# Tuning a minibinder against adenylate cyclase

The starting design is an 87-residue minibinder that lays two helices and their connecting loop against a mostly helical surface of adenylate cyclase from Xanthomonadaceae. All structures and binding effects here are computed, so treat them as plausible guesses rather than measurements.

Target sequence (possibly one domain): MMVPDLDDATLLAAERQSLTEAVQLLQECWGRTARPRRDARNVLRLGYGRAIETREQSERVATMELTEDVMEAQETLRGRFFELLAVHPEMRPSLPYIIAIADIIGAELVRDATDLWAAARRGDWLEFGSVIQEFRWELFSDATERDKRAVSRLVMRLAMGAASLPA

Starting binder: SSKNIFATEGAARREAAASLEYISALIKRGFDNFAADVLSYLIDDTGAEIVKSVLRENPRYYRVFERGYRRLPEDSRLKRLIAIVLS

On the binder's first helix, Y22, A25 and L26 gather around target L126, joined by F31 from the loop. Binder E21 rests on target M160, and binder R29 pairs with target D124. On the second helix, F34 lies against target G129, Q133 and S152, Y41 hydrogen-bonds to target E145, and binder D44 and D45 form salt bridges with target R149.

Each step makes replacements in the running best binder, initially this design.

## 1. A25Y and F31W

Binder A25 touches target L126, while F31 covers target L126, E127 and S130. Could you say whether A25->Y/F31->W is a favourable change for binding?

Prediction: No, strongly unfavourable. The variant has no reliable placement on the target. The larger rings may crowd target L126, though their effects cannot be separated.

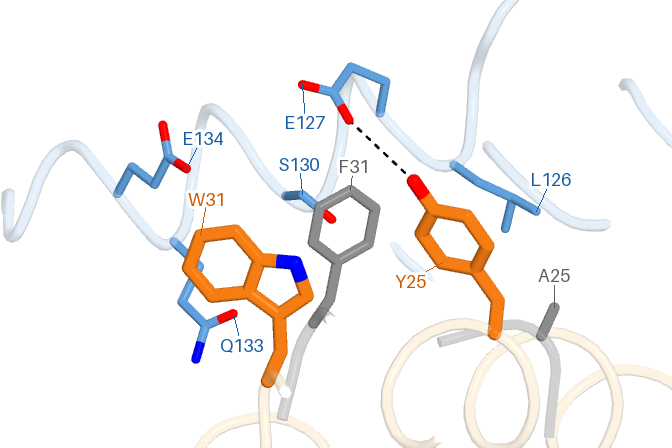
A25->Y/F31->W near target L126, E127 and S130, with old side chains gray, new ones orange and target residues blue. Only one of the repeated predictions is pictured each time, with dashes for its possible hydrogen bonds; the text counts only contacts that most of the models share.

## 2. E21S and L26K

Binder E21 rests on target M160, and L26 on target L126. True or false: E21->S/L26->K would cost some binding.

Prediction: True, much is lost. No dependable complex emerges, perhaps because lysine brings a charge into a nonpolar cluster, although serine also shortens the reach toward target M160.

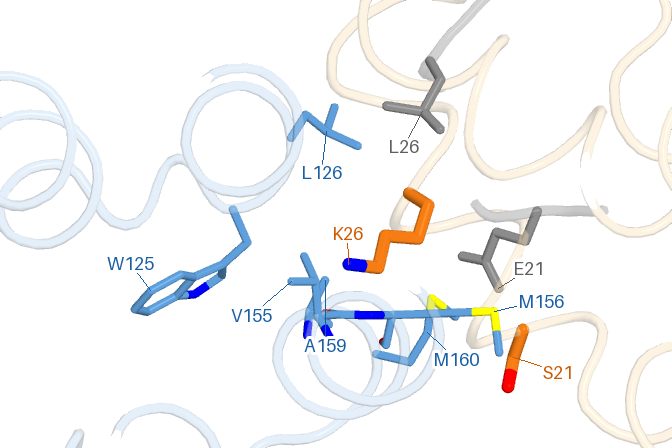
E21->S/L26->K overlaid on the earlier pose, near target L126 and M160.

## 3. V38T

Binder V38, on the second helix, has no lasting target contact. Does the V38->T variant bind less or more avidly than the running best?

Prediction: More avidly, and it becomes the running best. Threonine only grazes target S152. Its hydroxyl may suit that polar neighbour, but so faint a contact hardly explains the gain.

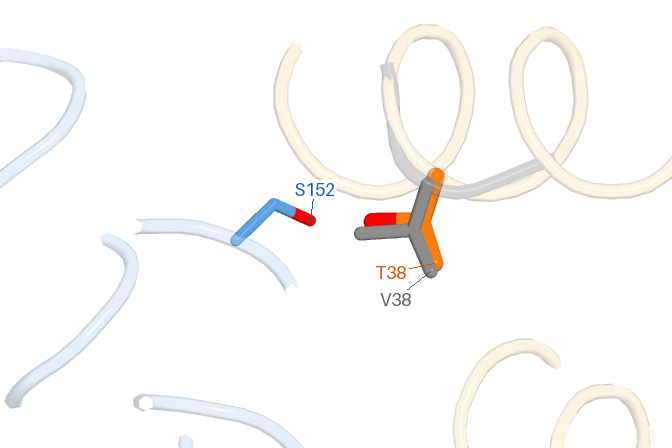
V38->T beside target S152.

## 4. Y22I and F31T

Binder Y22 spans target L126, M156, A159 and M160, while F31 covers target L126, E127 and S130. Does Y22->I/F31->T make the association less stable?

Prediction: Yes, less stable. I22 keeps only target M156, T31 just brushes target S130, and binder E21 and A25 lose their packing. Binder R29 gains target L126 and E127, and T38 gains target M156, apparently too little to make up for the lost rings.

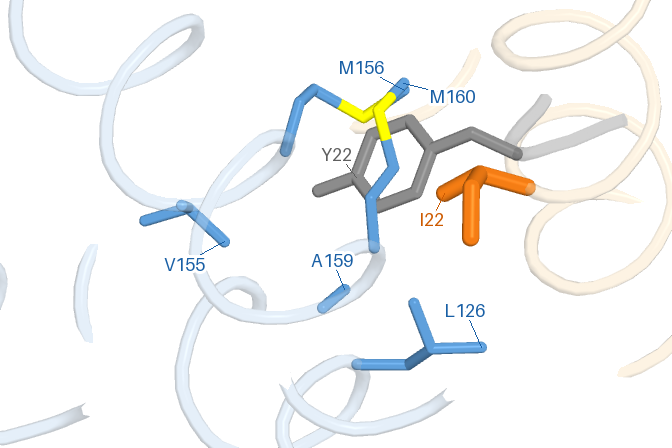
Y22->I among target L126, M156, A159 and M160.

## 5. Y41L

Binder Y41 hydrogen-bonds to target E145 and lies against target R149 and S152. Does Y41->L enhance binding?

Prediction: No, it reduces binding sharply, leaving no convincing bound arrangement. Leucine lacks both the hydroxyl and the flat ring, which probably suit this polar patch.

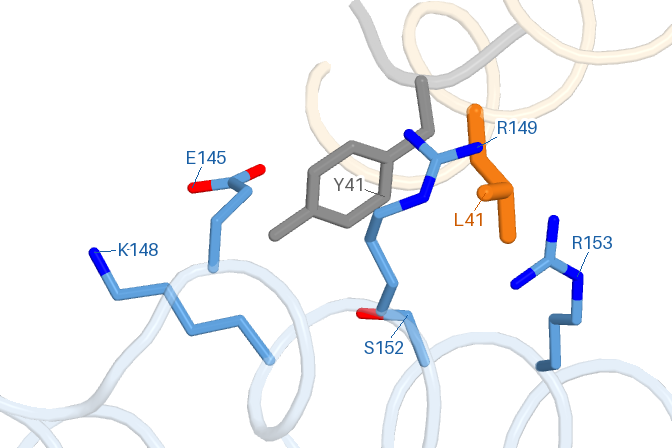
Y41->L near target E145, R149 and S152.

## 6. A18V and F31P

Binder A18 grazes target M160, and F31 sits over target L126, E127 and S130. Is A18->V/F31->P favourable or unfavourable for binding?

Prediction: Very unfavourable. The binder's position becomes uncertain. Proline removes the aromatic surface and may distort the loop, though valine could contribute.

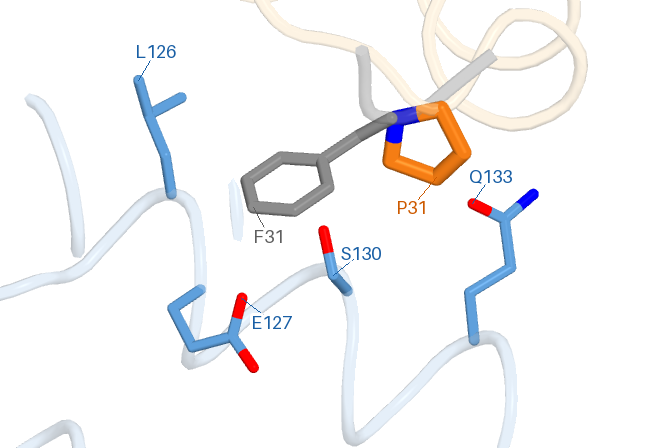
F31->P near target L126, E127 and S130.

## 7. Y22E and A25R

Binder Y22 and A25 share target L126, and the tyrosine extends to target M156, A159 and M160. Would you call Y22->E/A25->R a favourable change?

Prediction: No, highly unfavourable. No trustworthy pose results, plausibly because burying charges against this greasy patch strips away their water without compensation.

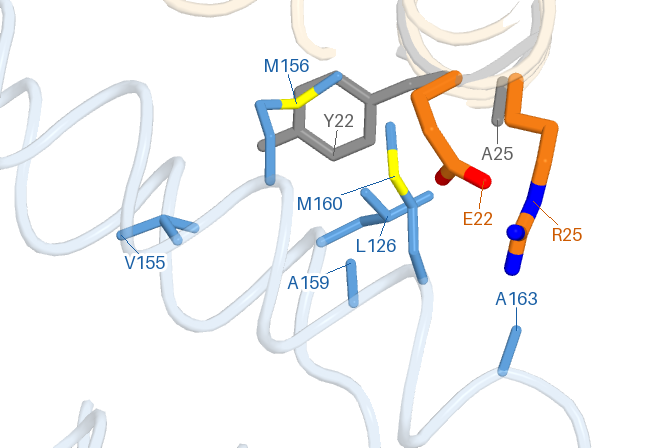
Y22->E/A25->R facing target L126, M156 and M160.

## 8. F31W, Y41D and D45N

Binder F31 covers the area around target L126, Y41 bonds to target E145, and D45 pairs with target R149 and R153. True or false: F31->W/Y41->D/D45->N would cost binding.

Prediction: True, heavily, and the complex is left undefined. Aspartate may repel target E145 and asparagine cannot form salt bridges, but no single replacement can be blamed.

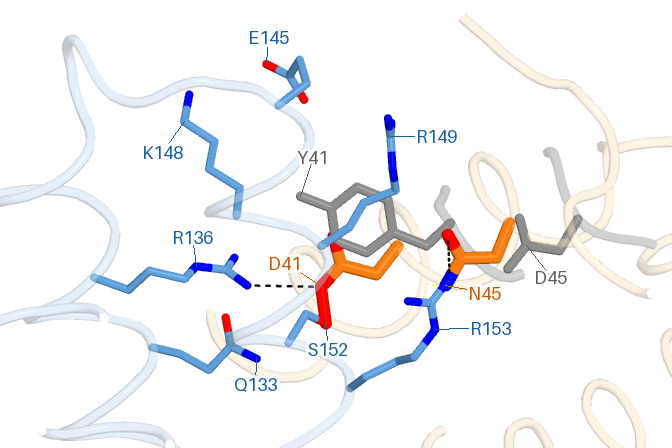
Y41->D/D45->N near target E145, R149 and R153.

## 9. E21R and V51T

Binder E21 leans on target M160, while V51, on the binder's third helix, makes no steady contact. Does the E21->R/V51->T variant bind less or more avidly?

Prediction: About equally, so the running best stands. R21 meets target L165 instead, suggesting that this position tolerates either charge on a long side chain. Binder T51 stays out of the interface.

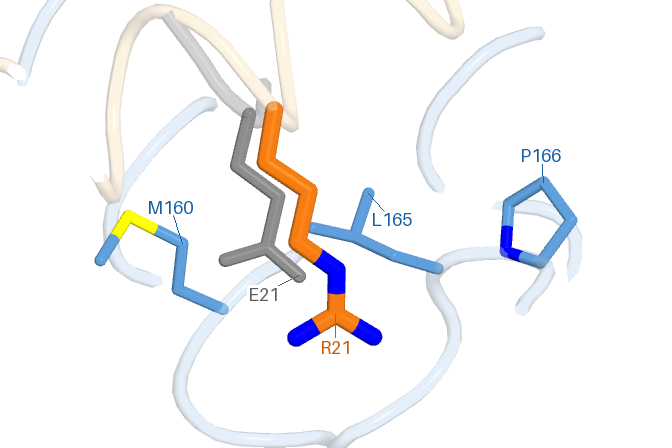
E21->R near target M160 and L165.

## 10. N33S, F34W and D45N

Binder N33 skims target Q133, F34 meets target G129, Q133 and V155, and D45 pairs with target R149 and R153. Does N33->S/F34->W/D45->N destabilize the association?

Prediction: Yes, greatly. The binder finds no clear seat. Tryptophan may be too bulky against the target helix, and the missing salt bridges may add to the cost.

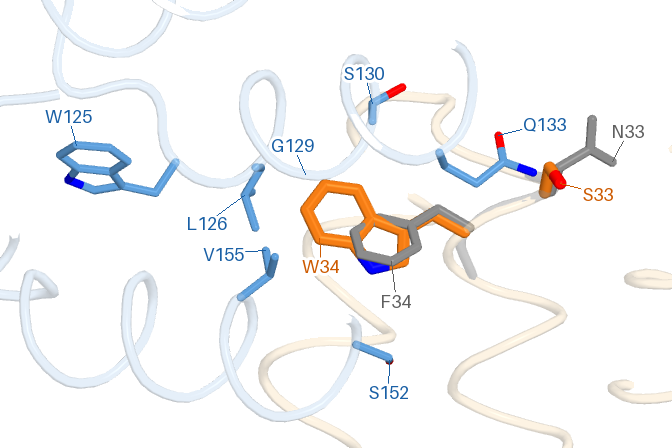
N33->S/F34->W overlaid on the earlier pose, near target G129, Q133 and V155.

## 11. E15K, A18I and F34A

Binder E15 forms a salt bridge with target R153, A18 grazes target M160, and F34 meets target G129, Q133 and V155. Does E15->K/A18->I/F34->A enhance binding?

Prediction: Yes, and all three replacements carry forward. A34 nestles against target S130 and Q133, binder N33 gains packing and a hydrogen bond with target E134, and Y41 reaches target K148. I18 still only grazes target M160, while K15 sits near the like charge of target R153. Less bulk at position 34 may let the second helix settle enough to outweigh that repulsion, but this replacement is not tested alone.

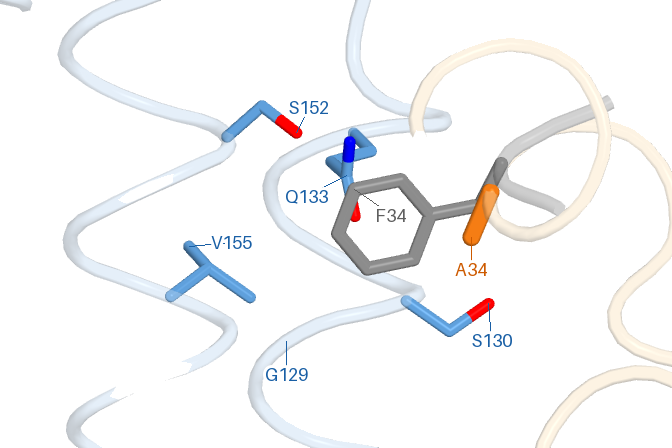
F34->A near target G129, S130 and Q133.

## 12. L26F, F31A and Y41F

Binder L26 now lightly touches target L126, F31 covers that same leucine, and Y41 bonds to target E145. Is L26->F/F31->A/Y41->F favourable or unfavourable?

Prediction: Decidedly unfavourable, with no credible pose. Crowding at binder position 26, the lost ring at 31 and the missing hydroxyl at 41 are all possible causes.

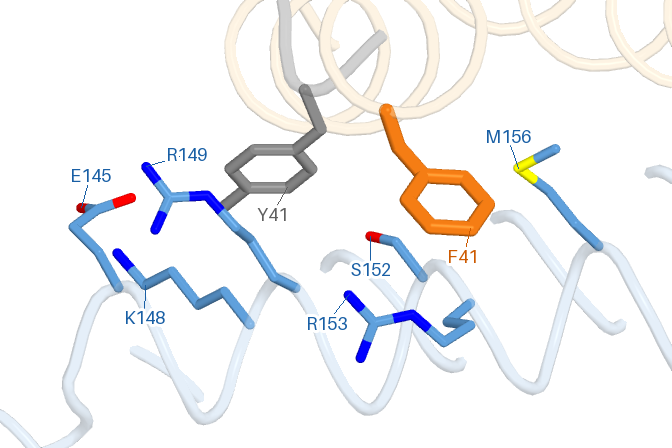
Y41->F near target E145, K148 and R149.

## 13. L26F and D37E

Binder L26 brushes target L126, and D37 brushes target Q133. Could you say whether L26->F/D37->E is favourable?

Prediction: No, strongly unfavourable. The variant cannot be placed reliably. Both side chains grow, so space may be tight, but the light original contacts do not explain so large a loss.

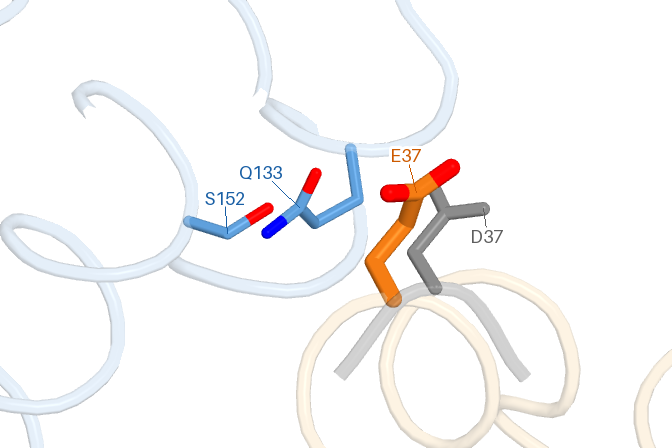
D37->E near target Q133 and S152.

## 14. I5R and A34L

Binder I5, early in the first helix, has no steady contact, while A34 rests on target S130 and Q133. True or false: I5->R/A34->L would cost binding.

Prediction: False; it gains binding and becomes the running best. L34 fits against target G129 and Q133, and binder D37 now hydrogen-bonds to that glutamine, although packing of N33 on target E134 and Y41 on target K148 is lost. Binder R5 stays off the target, so the likelier contributor is leucine, which may fill the space without a ring's bulk.

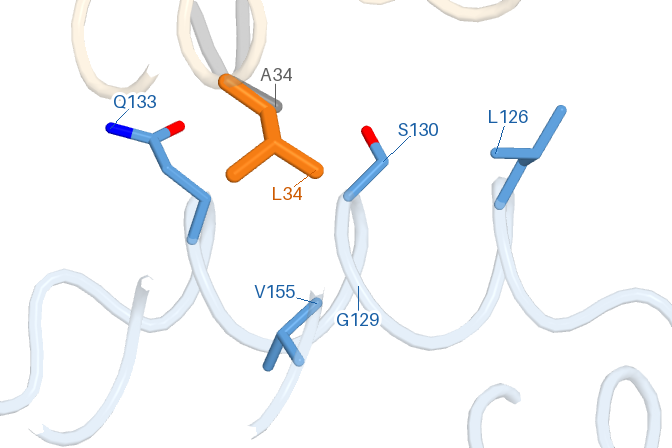
A34->L near target G129 and Q133.

## 15. N33L and Y41N

Binder N33 hydrogen-bonds to target E134, and Y41 to target E145. Does N33->L/Y41->N make the association less stable?

Prediction: Yes, far less stable, with no settled arrangement. Leucine's side chain cannot hydrogen-bond, and asparagine is probably too short to stand in for tyrosine.

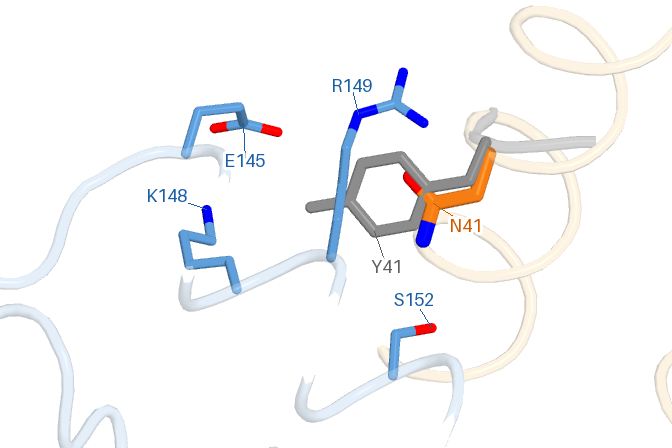
Y41->N overlaid on the earlier pose, near target E145 and R149.

## 16. L26M

Binder L26 presses against target L126. Does L26->M enhance binding?

Prediction: No, it greatly reduces binding. M26 still touches target L126, but binder Y22 and A25 lose their hold on it, while T38 gains target M156. The longer, unbranched chain seems to unsettle its neighbours.

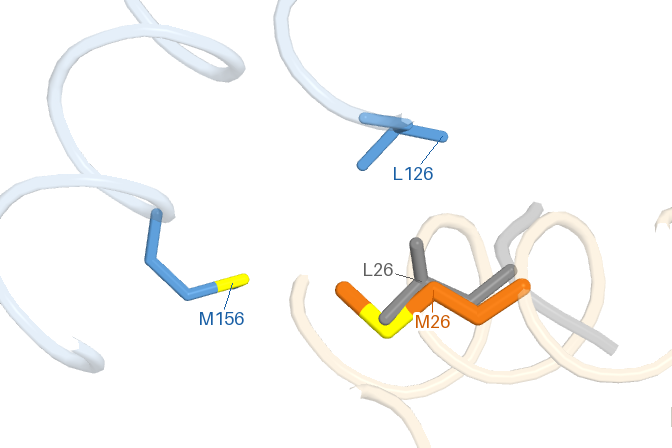
L26->M near target L126 and M156.

## The resulting design

The overall best comes from step 14 and is predicted to bind far better than the start. It carries I5->R/E15->K/A18->I/F34->L/V38->T.

Final binder: SSKNRFATEGAARRKAAISLEYISALIKRGFDNLAADTLSYLIDDTGAEIVKSVLRENPRYYRVFERGYRRLPEDSRLKRLIAIVLS

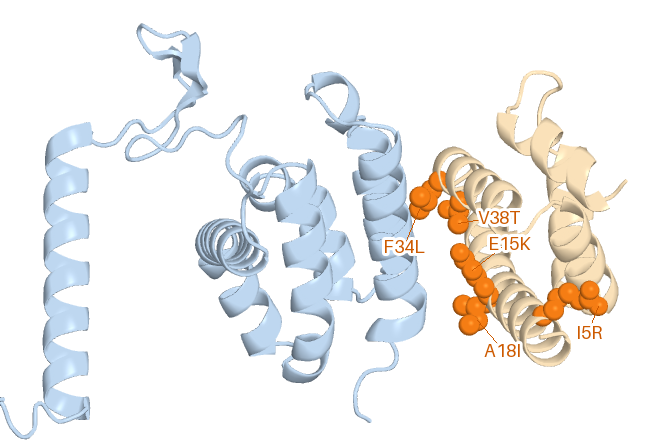
The final complex, with the target pale blue, the binder pale orange and the changed side chains as orange spheres.

## What this target wants

The predictions favor a close-fitting nonpolar cluster around target L126: aromatic Y22 and F31, small A25 and branched L26 on the binder. Of these, only position 26 is tested alone, and there even methionine is costly. Variants bringing charge, extra bulk or loss of a ring to this cluster all fare worse.

On the binder's second helix, they favor tyrosine at 41 to reach target E145, threonine over valine at 38 and, less certainly, leucine rather than a large ring at 34. Polar N33 and D37 supply hydrogen bonds to target E134 and Q133. At the ends of the modelled interface, keep basic R29 opposite target D124, and acidic D44 and D45 opposite target R149.